Reading a nanobody interface on peptide-methionine (R)-S-oxide reductase

The surface this nanobody covers on peptide-methionine (R)-S-oxide reductase is made largely of loops, including a stretch near the N-terminus, with parts of a helix and several strands alongside. Nothing here is measured: all structures and binding outcomes are computational predictions.

Target sequence: MAGGGSVQKTEEEWRAVLSPEQFHILRDKGTEPKFSGEYDKFFEQGVFNCAGCGTPLYKSTTKFNSGCGWPAFYEGLPAAINRSPDPDGRRTEITCAACGGHLGHVFKGEGHKTPTDERHCVNSISIKFVSSQ

Starting nanobody: EVQLVESGGGLVQPGGSLRLSCAASGFTFSDFSMSWVRQAPGKGLEWIGTIQTSGSTAYNPSLKSLVTISRDNSKNTLYLQMNSLRAEDTATYYCAAAEVVGSYSRGIAKSYWGQGTTVTVSS

Structure prediction before any mutation:
Amino acid sequence: MAGGGSVQKTEEEWRAVLSPEQFHILRDKGTEPKFSGEYDKFFEQGVFNCAGCGTPLYKSTTKFNSGCGWPAFYEGLPAAINRSPDPDGRRTEITCAACGGHLGHVFKGEGHKTPTDERHCVNSISIKFVSSQ
Amino acid sequence: EVQLVESGGGLVQPGGSLRLSCAASGFTFSDFSMSWVRQAPGKGLEWIGTIQTSGSTAYNPSLKSLVTISRDNSKNTLYLQMNSLRAEDTATYYCAAAEVVGSYSRGIAKSYWGQGTTVTVSS
């Protein structure tokens, strides 16, 4: 049985494959500056993969303009996104289910006209876009 | 030319097993993480699991007891072993490759998807 069914790397192994900025966001749970991210105003068709491990996480069809300053999706690929309450109980963290990389937070019930009324607020640095063909 | 070609699909009875293959060409297979994703008729994509360049695996928790992902870098082939198949496992199964390279850390990274192979679970 593979090590509990998730991608596991040591901190040193992660530092070898991630840039310092990626490491700060994905492993140290950082947040990129508002409106600074490559994918904030990016609406090309395709799939967004985890920048750390390559797992497909979001289809572009679920991306929407929330106005919040970070890329927003109303739904991830089923099972690819884990949720965990922040220690202070105010927000819910979302992580890559395969490697545990920090993606951002999910917010519910904001009144968006989307199928889920959820906003996965995701750091651009945590994901990499793949154009559909 | 990059190709990912899934094979091994077909009709199988409930409770049966299948092994799917994904043959890769046109890129350095050992530099890519690989995932299996499936799409049931009329439904969205569902993640099955991911195997890293190291061979480390992670799985959709609801499927973990039923599937095993492996790779053979010498044959440029990704595998999905599925056991105890149920009607709800009827879907098109896709392999996907994603480049894990620090030098391409921003923007659009190289990634590829296969055309899929169809599995039908029916008695």

Numbering runs sequentially along each chain, without an antibody scheme. Each round modifies the working design, the best so far, and is compared with it.

Q: What does G107I, in the binder's CDR3, do to binding?

A: Predicted binding becomes far weaker. The backbone of binder Gly107 hydrogen-bonds to target Glu38 and Tyr39, whereas the isoleucine variant cannot be placed reliably on the target. Glycine may allow a close approach or backbone shape that a branched side chain prevents. The mutation is dropped.

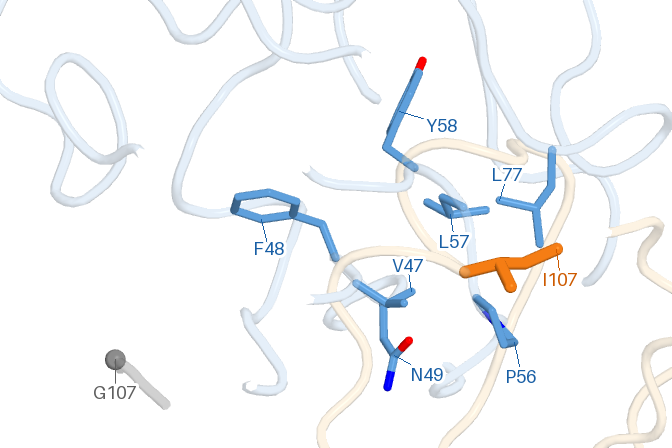
G107I is overlaid on the earlier pose, with the old side chain gray, the new one orange and target residues, including Val47, Asn49 and Pro56, blue. These views use one predicted model apiece and draw its polar contacts as dashes; the text goes by what most predictions agree on, which may be fewer bonds.

Q: Would Y59F, in CDR2, make the binder better?

A: Probably not; the prediction is worse. Binder residue 59 makes a backbone hydrogen bond with target Gly5 either way, so the contacts do not explain the cost of removing the hydroxyl. Tyrosine stays.

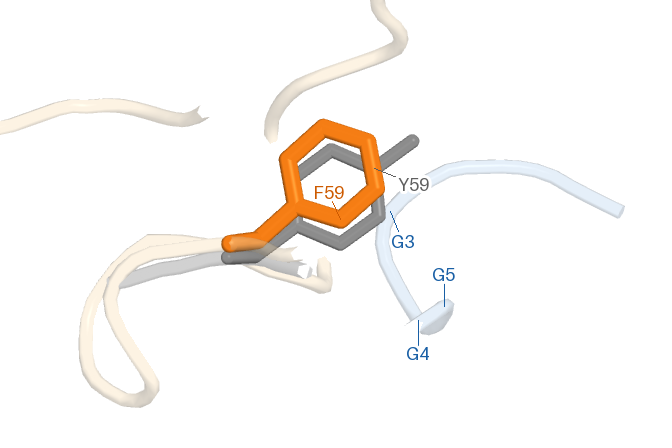
Y59F is shown with target Gly3, Gly4 and Gly5.

Q: How does Y104W, in CDR3, look for binding?

A: Unremarkable, with predicted binding about the same. Binder Tyr104 only grazes target Lys128, and the larger tryptophan finds no lasting partner. The salt bridge from binder Arg106 to target Glu21 also disappears. The working design keeps tyrosine.

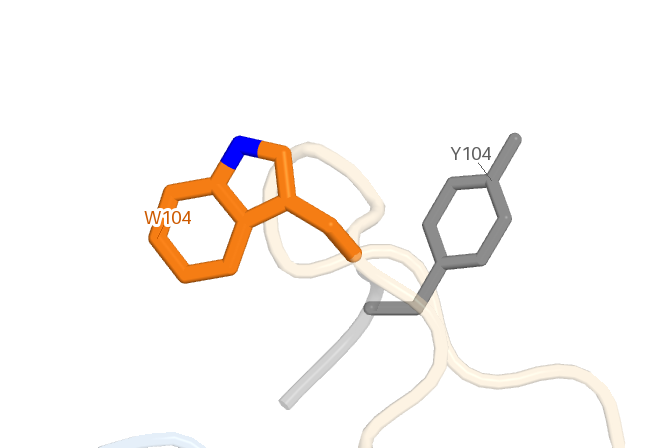
Y104W is shown with the old binder overlaid on the new pose.

Q: What would you predict for complex formation with G107Y, in CDR3?

A: It is predicted to be strongly disfavoured. Where glycine offers its backbone to target Glu38 and Tyr39, tyrosine leaves the binder without a convincing placement. An aliphatic and an aromatic replacement both fare badly, suggesting a need for glycine's small size or flexibility. Glycine stays.

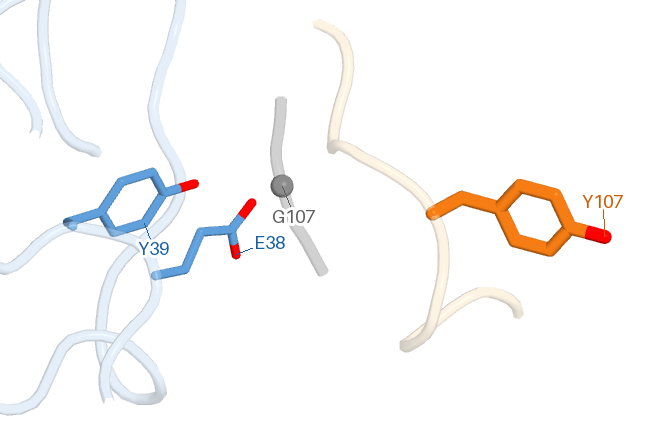
G107Y is overlaid on the earlier pose beside target Glu38 and Tyr39.

Q: What consequence does S111R, in CDR3, have for binding?

A: Modelled binding becomes much weaker. Binder Ser111 rests against target Val130, and with arginine no dependable arrangement emerges. A long, charged side chain may be hard to accommodate against that nonpolar residue. Serine is retained.

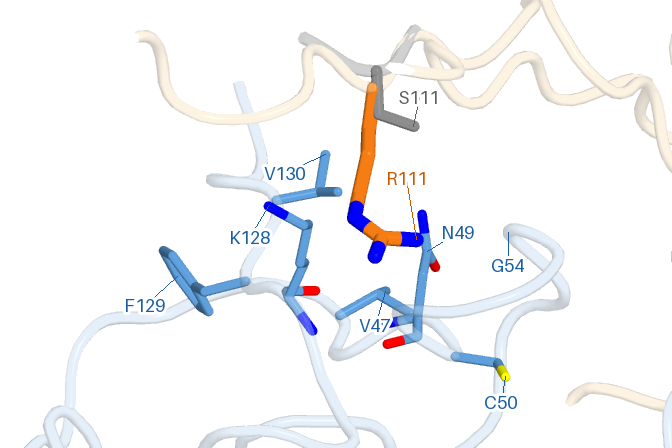
S111R is overlaid on the earlier pose near target Asn49, Lys128, Phe129 and Val130.

Q: Would T57D, in CDR2, improve the binder?

A: Probably not; the prediction is about level. Aspartate, like threonine, hydrogen-bonds through its backbone to target Ser6. Binder Gln52 gains a hydrogen bond to target Lys9, while binder Arg106 loses its salt bridge to target Glu21 and binder Gly107 its bonds to target Glu38 and Tyr39. These changes may offset each other. The mutation is not kept.

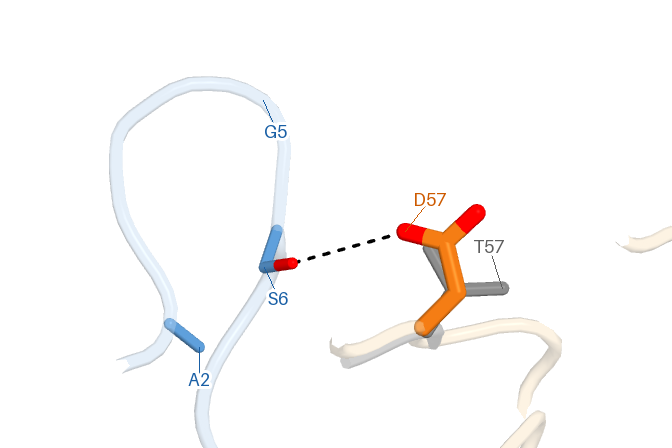
T57D is shown with target Ala2, Gly5 and Ser6.

Q: How do S105G and I108E, together in CDR3, look for binding?

A: Poor; computed binding deteriorates. Binder Ser105 has a backbone hydrogen bond to target Lys128, and binder Ile108 lies against target Phe129, a natural hydrophobic pairing. Neither replacement holds a contact. Binder Gly107 also loses its bond to target Tyr39, although binder Gly102 gains a backbone bond with target Val17. Neither mutation can be blamed alone, and both are dropped.

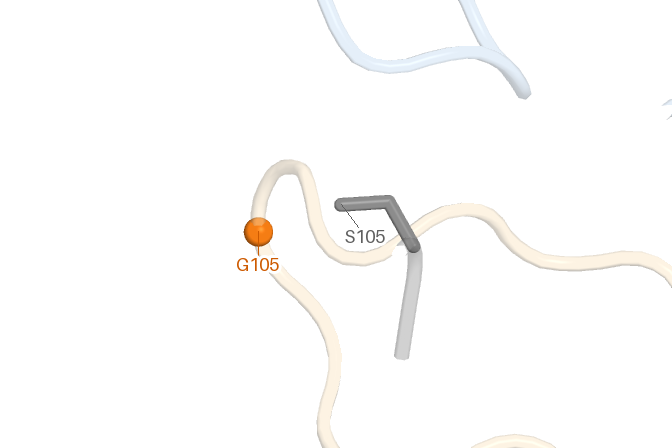
S105G is shown with the old binder overlaid on the new pose.

Q: How would you expect T57Y, in CDR2, to affect complex formation?

A: It is predicted to be favoured. Threonine makes a backbone hydrogen bond with target Ser6. Tyrosine lies along target Gly5, Ser6 and Val7, hydrogen-bonding to the backbones of Gly5 and Val7. Its broad ring plausibly gives this loop a surface that threonine and aspartate cannot.

The binder also shifts. Its Gln52 gains a hydrogen bond to target Lys9 and its Ser56 settles against target Gln8, while its Ser35, Gln52 and Ala58 leave target Pro56, Val7 and Ser6, respectively. T57Y enters the working design.

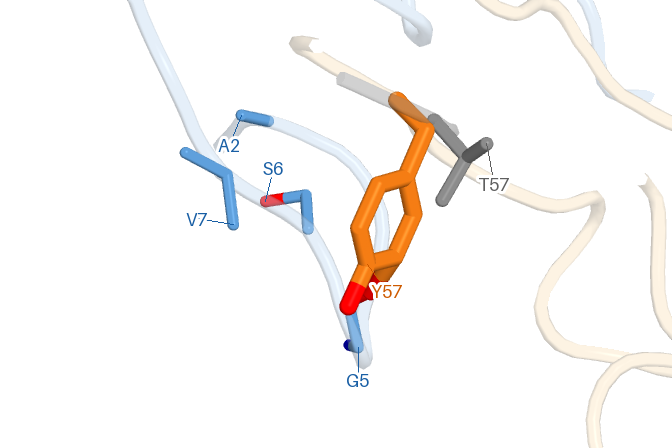
T57Y is shown with target Ala2, Gly5, Ser6 and Val7.

Q: What effect does S54D, in CDR2, have on binding?

A: Predicted binding becomes stronger. Serine scarcely reaches target Lys9, whereas aspartate sits against it and forms a salt bridge. That attraction apparently outweighs any repulsion from the nearby, negatively charged target Glu13. S54D is carried forward.

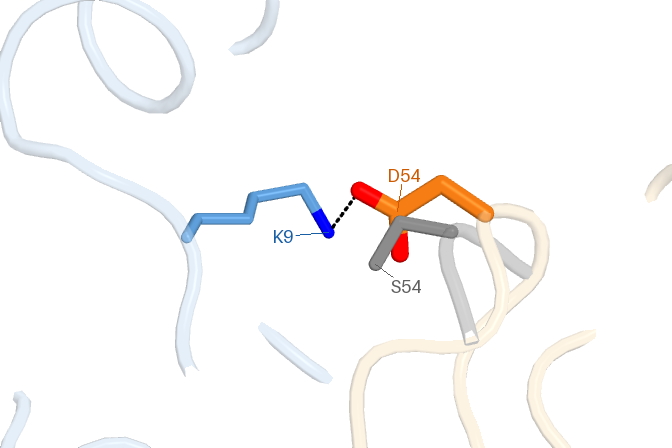
S54D is shown with target Lys9.

Q: Would I108E by itself make the binder better?

A: Probably not; it looks unchanged in the prediction. In the present working design, binder Ile108 only brushes target Phe129, so there seems little to lose when glutamate makes no stable contact. Because the pose has shifted, this does not establish that S105G caused the earlier pair's decline. Isoleucine stays.

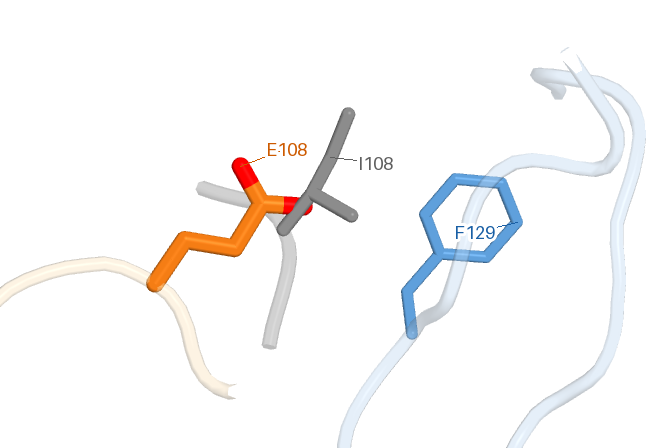
I108E is shown near target Phe129, with the old binder overlaid on the new pose.

Q: How does I108V, at the same CDR3 position, look for binding?

A: Neutral, with expected binding about the same. The shorter valine remains hydrophobic but has no persistent contact with target Phe129 or anything else on the target. With glutamate and valine both tolerated, this side chain appears to contribute little now. The mutation is set aside.

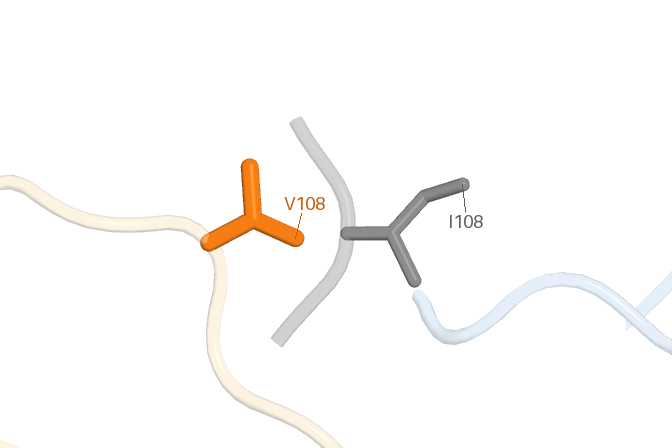
I108V is shown with the old binder overlaid on the new pose.

Q: What is your prediction for complex formation with G102S, in CDR3?

A: It is predicted to be essentially unaffected. Glycine and serine both just skim target Val17, and the added hydroxyl finds no hydrogen bond to the target. Binder Lys64 gains contact with target Gly4, without evident benefit. Glycine is retained.

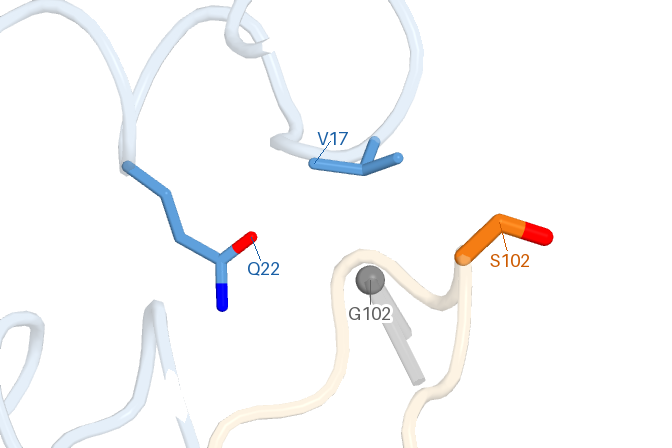
G102S is shown with target Val17 and Gln22.

Q: What does A109F, in CDR3, mean for binding?

A: Computed binding hardly changes. Alanine lightly touches target Val130, while phenylalanine leans on target Lys128. A ring can lie along lysine's hydrocarbon stem, but here the new contact brings no clear gain. Alanine stays.

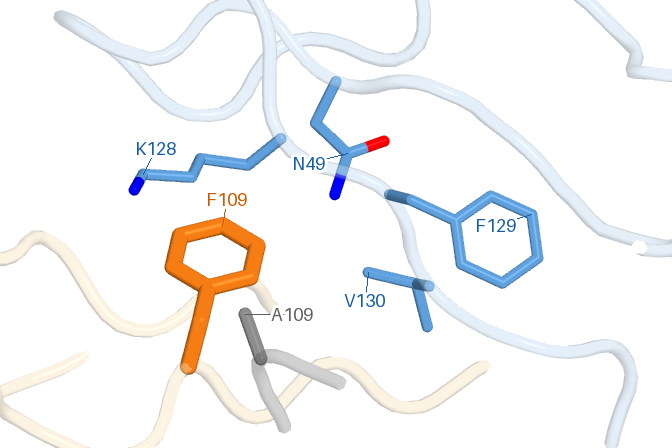
A109F is shown with target Asn49, Lys128, Phe129 and Val130.

Q: Would A58M, in CDR2, give a better binder?

A: Probably not; it is predicted to be worse. Binder Ala58 nestles against target Ala98. Methionine keeps that contact and reaches target Ser6, while binder Trp113 gains contact with target Val47. Added contacts do not explain a decline, though the longer chain may crowd the loop beside binder Tyr57. The mutation is dropped.

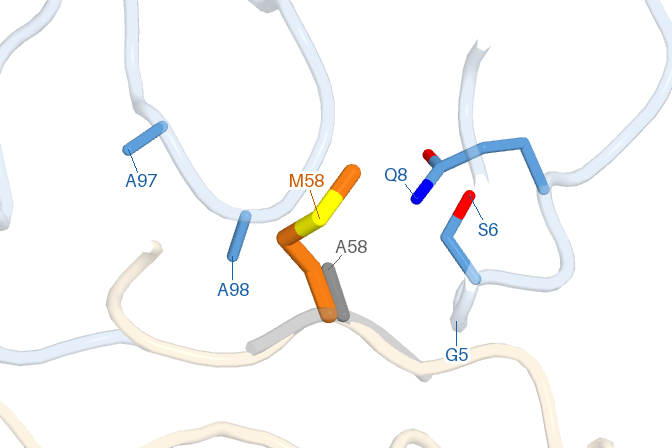
A58M is shown with target Gly5, Ser6, Gln8, Ala97 and Ala98.

Q: How do E99N and V101G, together in CDR3, look for binding?

A: Promising: predicted binding improves. Binder residue 99 has no consistent target contact before or after, and binder residue 101 trades a glancing touch on target Gln22 for one on target Val17. Binder Tyr104 now rests against target Lys128. Removing a charge or adding flexibility might help CDR3 settle, but neither mutation can be credited separately. Both join the working design.

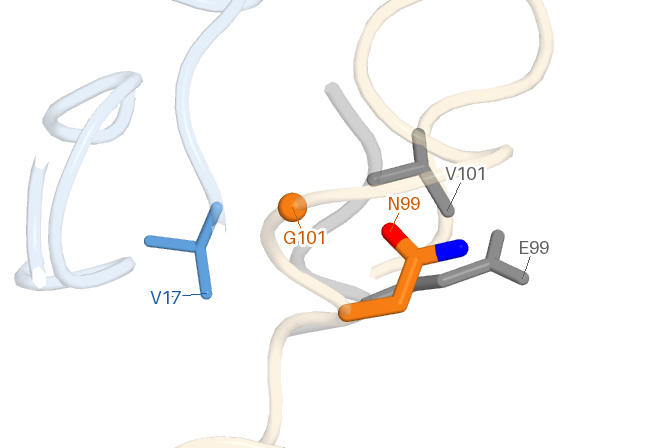
V101G and E99N are shown with target Val17.

Q: What outcome would you predict for complex formation with Y57T, in CDR2?

A: It is predicted to be heavily disfavoured. Tyrosine covers target Gly5, Ser6 and Val7 and shares a backbone hydrogen bond with Val7, whereas threonine merely grazes Ser6 and Val7.

The effects spread. Binder Gln52 exchanges its hydrogen bond to target Lys9 for one to the backbone of target Cys53 and contact with target Val7. Binder Asp54 no longer lies against target Lys9 or near target Glu13, and binder Leu45 meets target Lys59. The ring therefore seems to help position its CDR2 neighbours. Tyrosine stays.

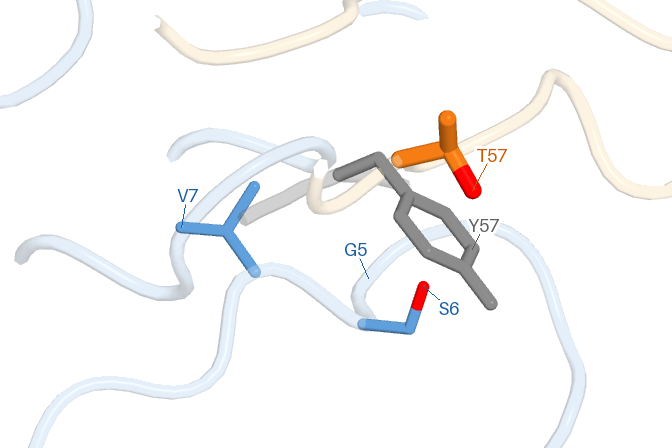
Y57T is shown with target Gly5, Ser6 and Val7.

The best design overall carries S54D, T57Y, E99N and V101G. It ranks far above the start in the predictions, and its interface is modelled with confidence.

Final sequence: EVQLVESGGGLVQPGGSLRLSCAASGFTFSDFSMSWVRQAPGKGLEWIGTIQTDGSYAYNPSLKSLVTISRDNSKNTLYLQMNSLRAEDTATYYCAAANVGGSYSRGIAKSYWGQGTTVTVSS

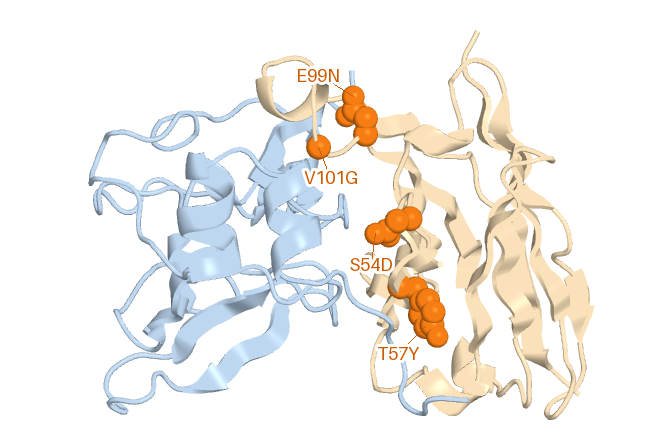
The whole final complex shows the target in pale blue, the binder in pale orange and the side chains that differ from the start as orange spheres.

Against this target, the predictions favour a CDR2 that holds the N-terminal loop: tyrosine at binder position 57 along target Gly5 to Val7, with aspartate at 54 and glutamine at 52 engaging target Lys9. They also favour the binder's Asn99 and Gly101 as a pair. Contacts present at both start and finish, though never tested by mutation, include binder Trp47 against target Thr55 and a cluster of alanines, and hydrogen bonds from binder Ser33 and Thr50 to target Cys53 and Thr55, respectively.

Elsewhere in the binder, the predictions favour keeping Tyr59 and the small Ala58, Gly107 and Ser111. They argue against the bulkier replacements tried at those small residues, against combining S105G with I108E, and against returning position 57 to threonine. The single mutations tried at binder positions 102, 104, 108 and 109 offer no predicted advantage.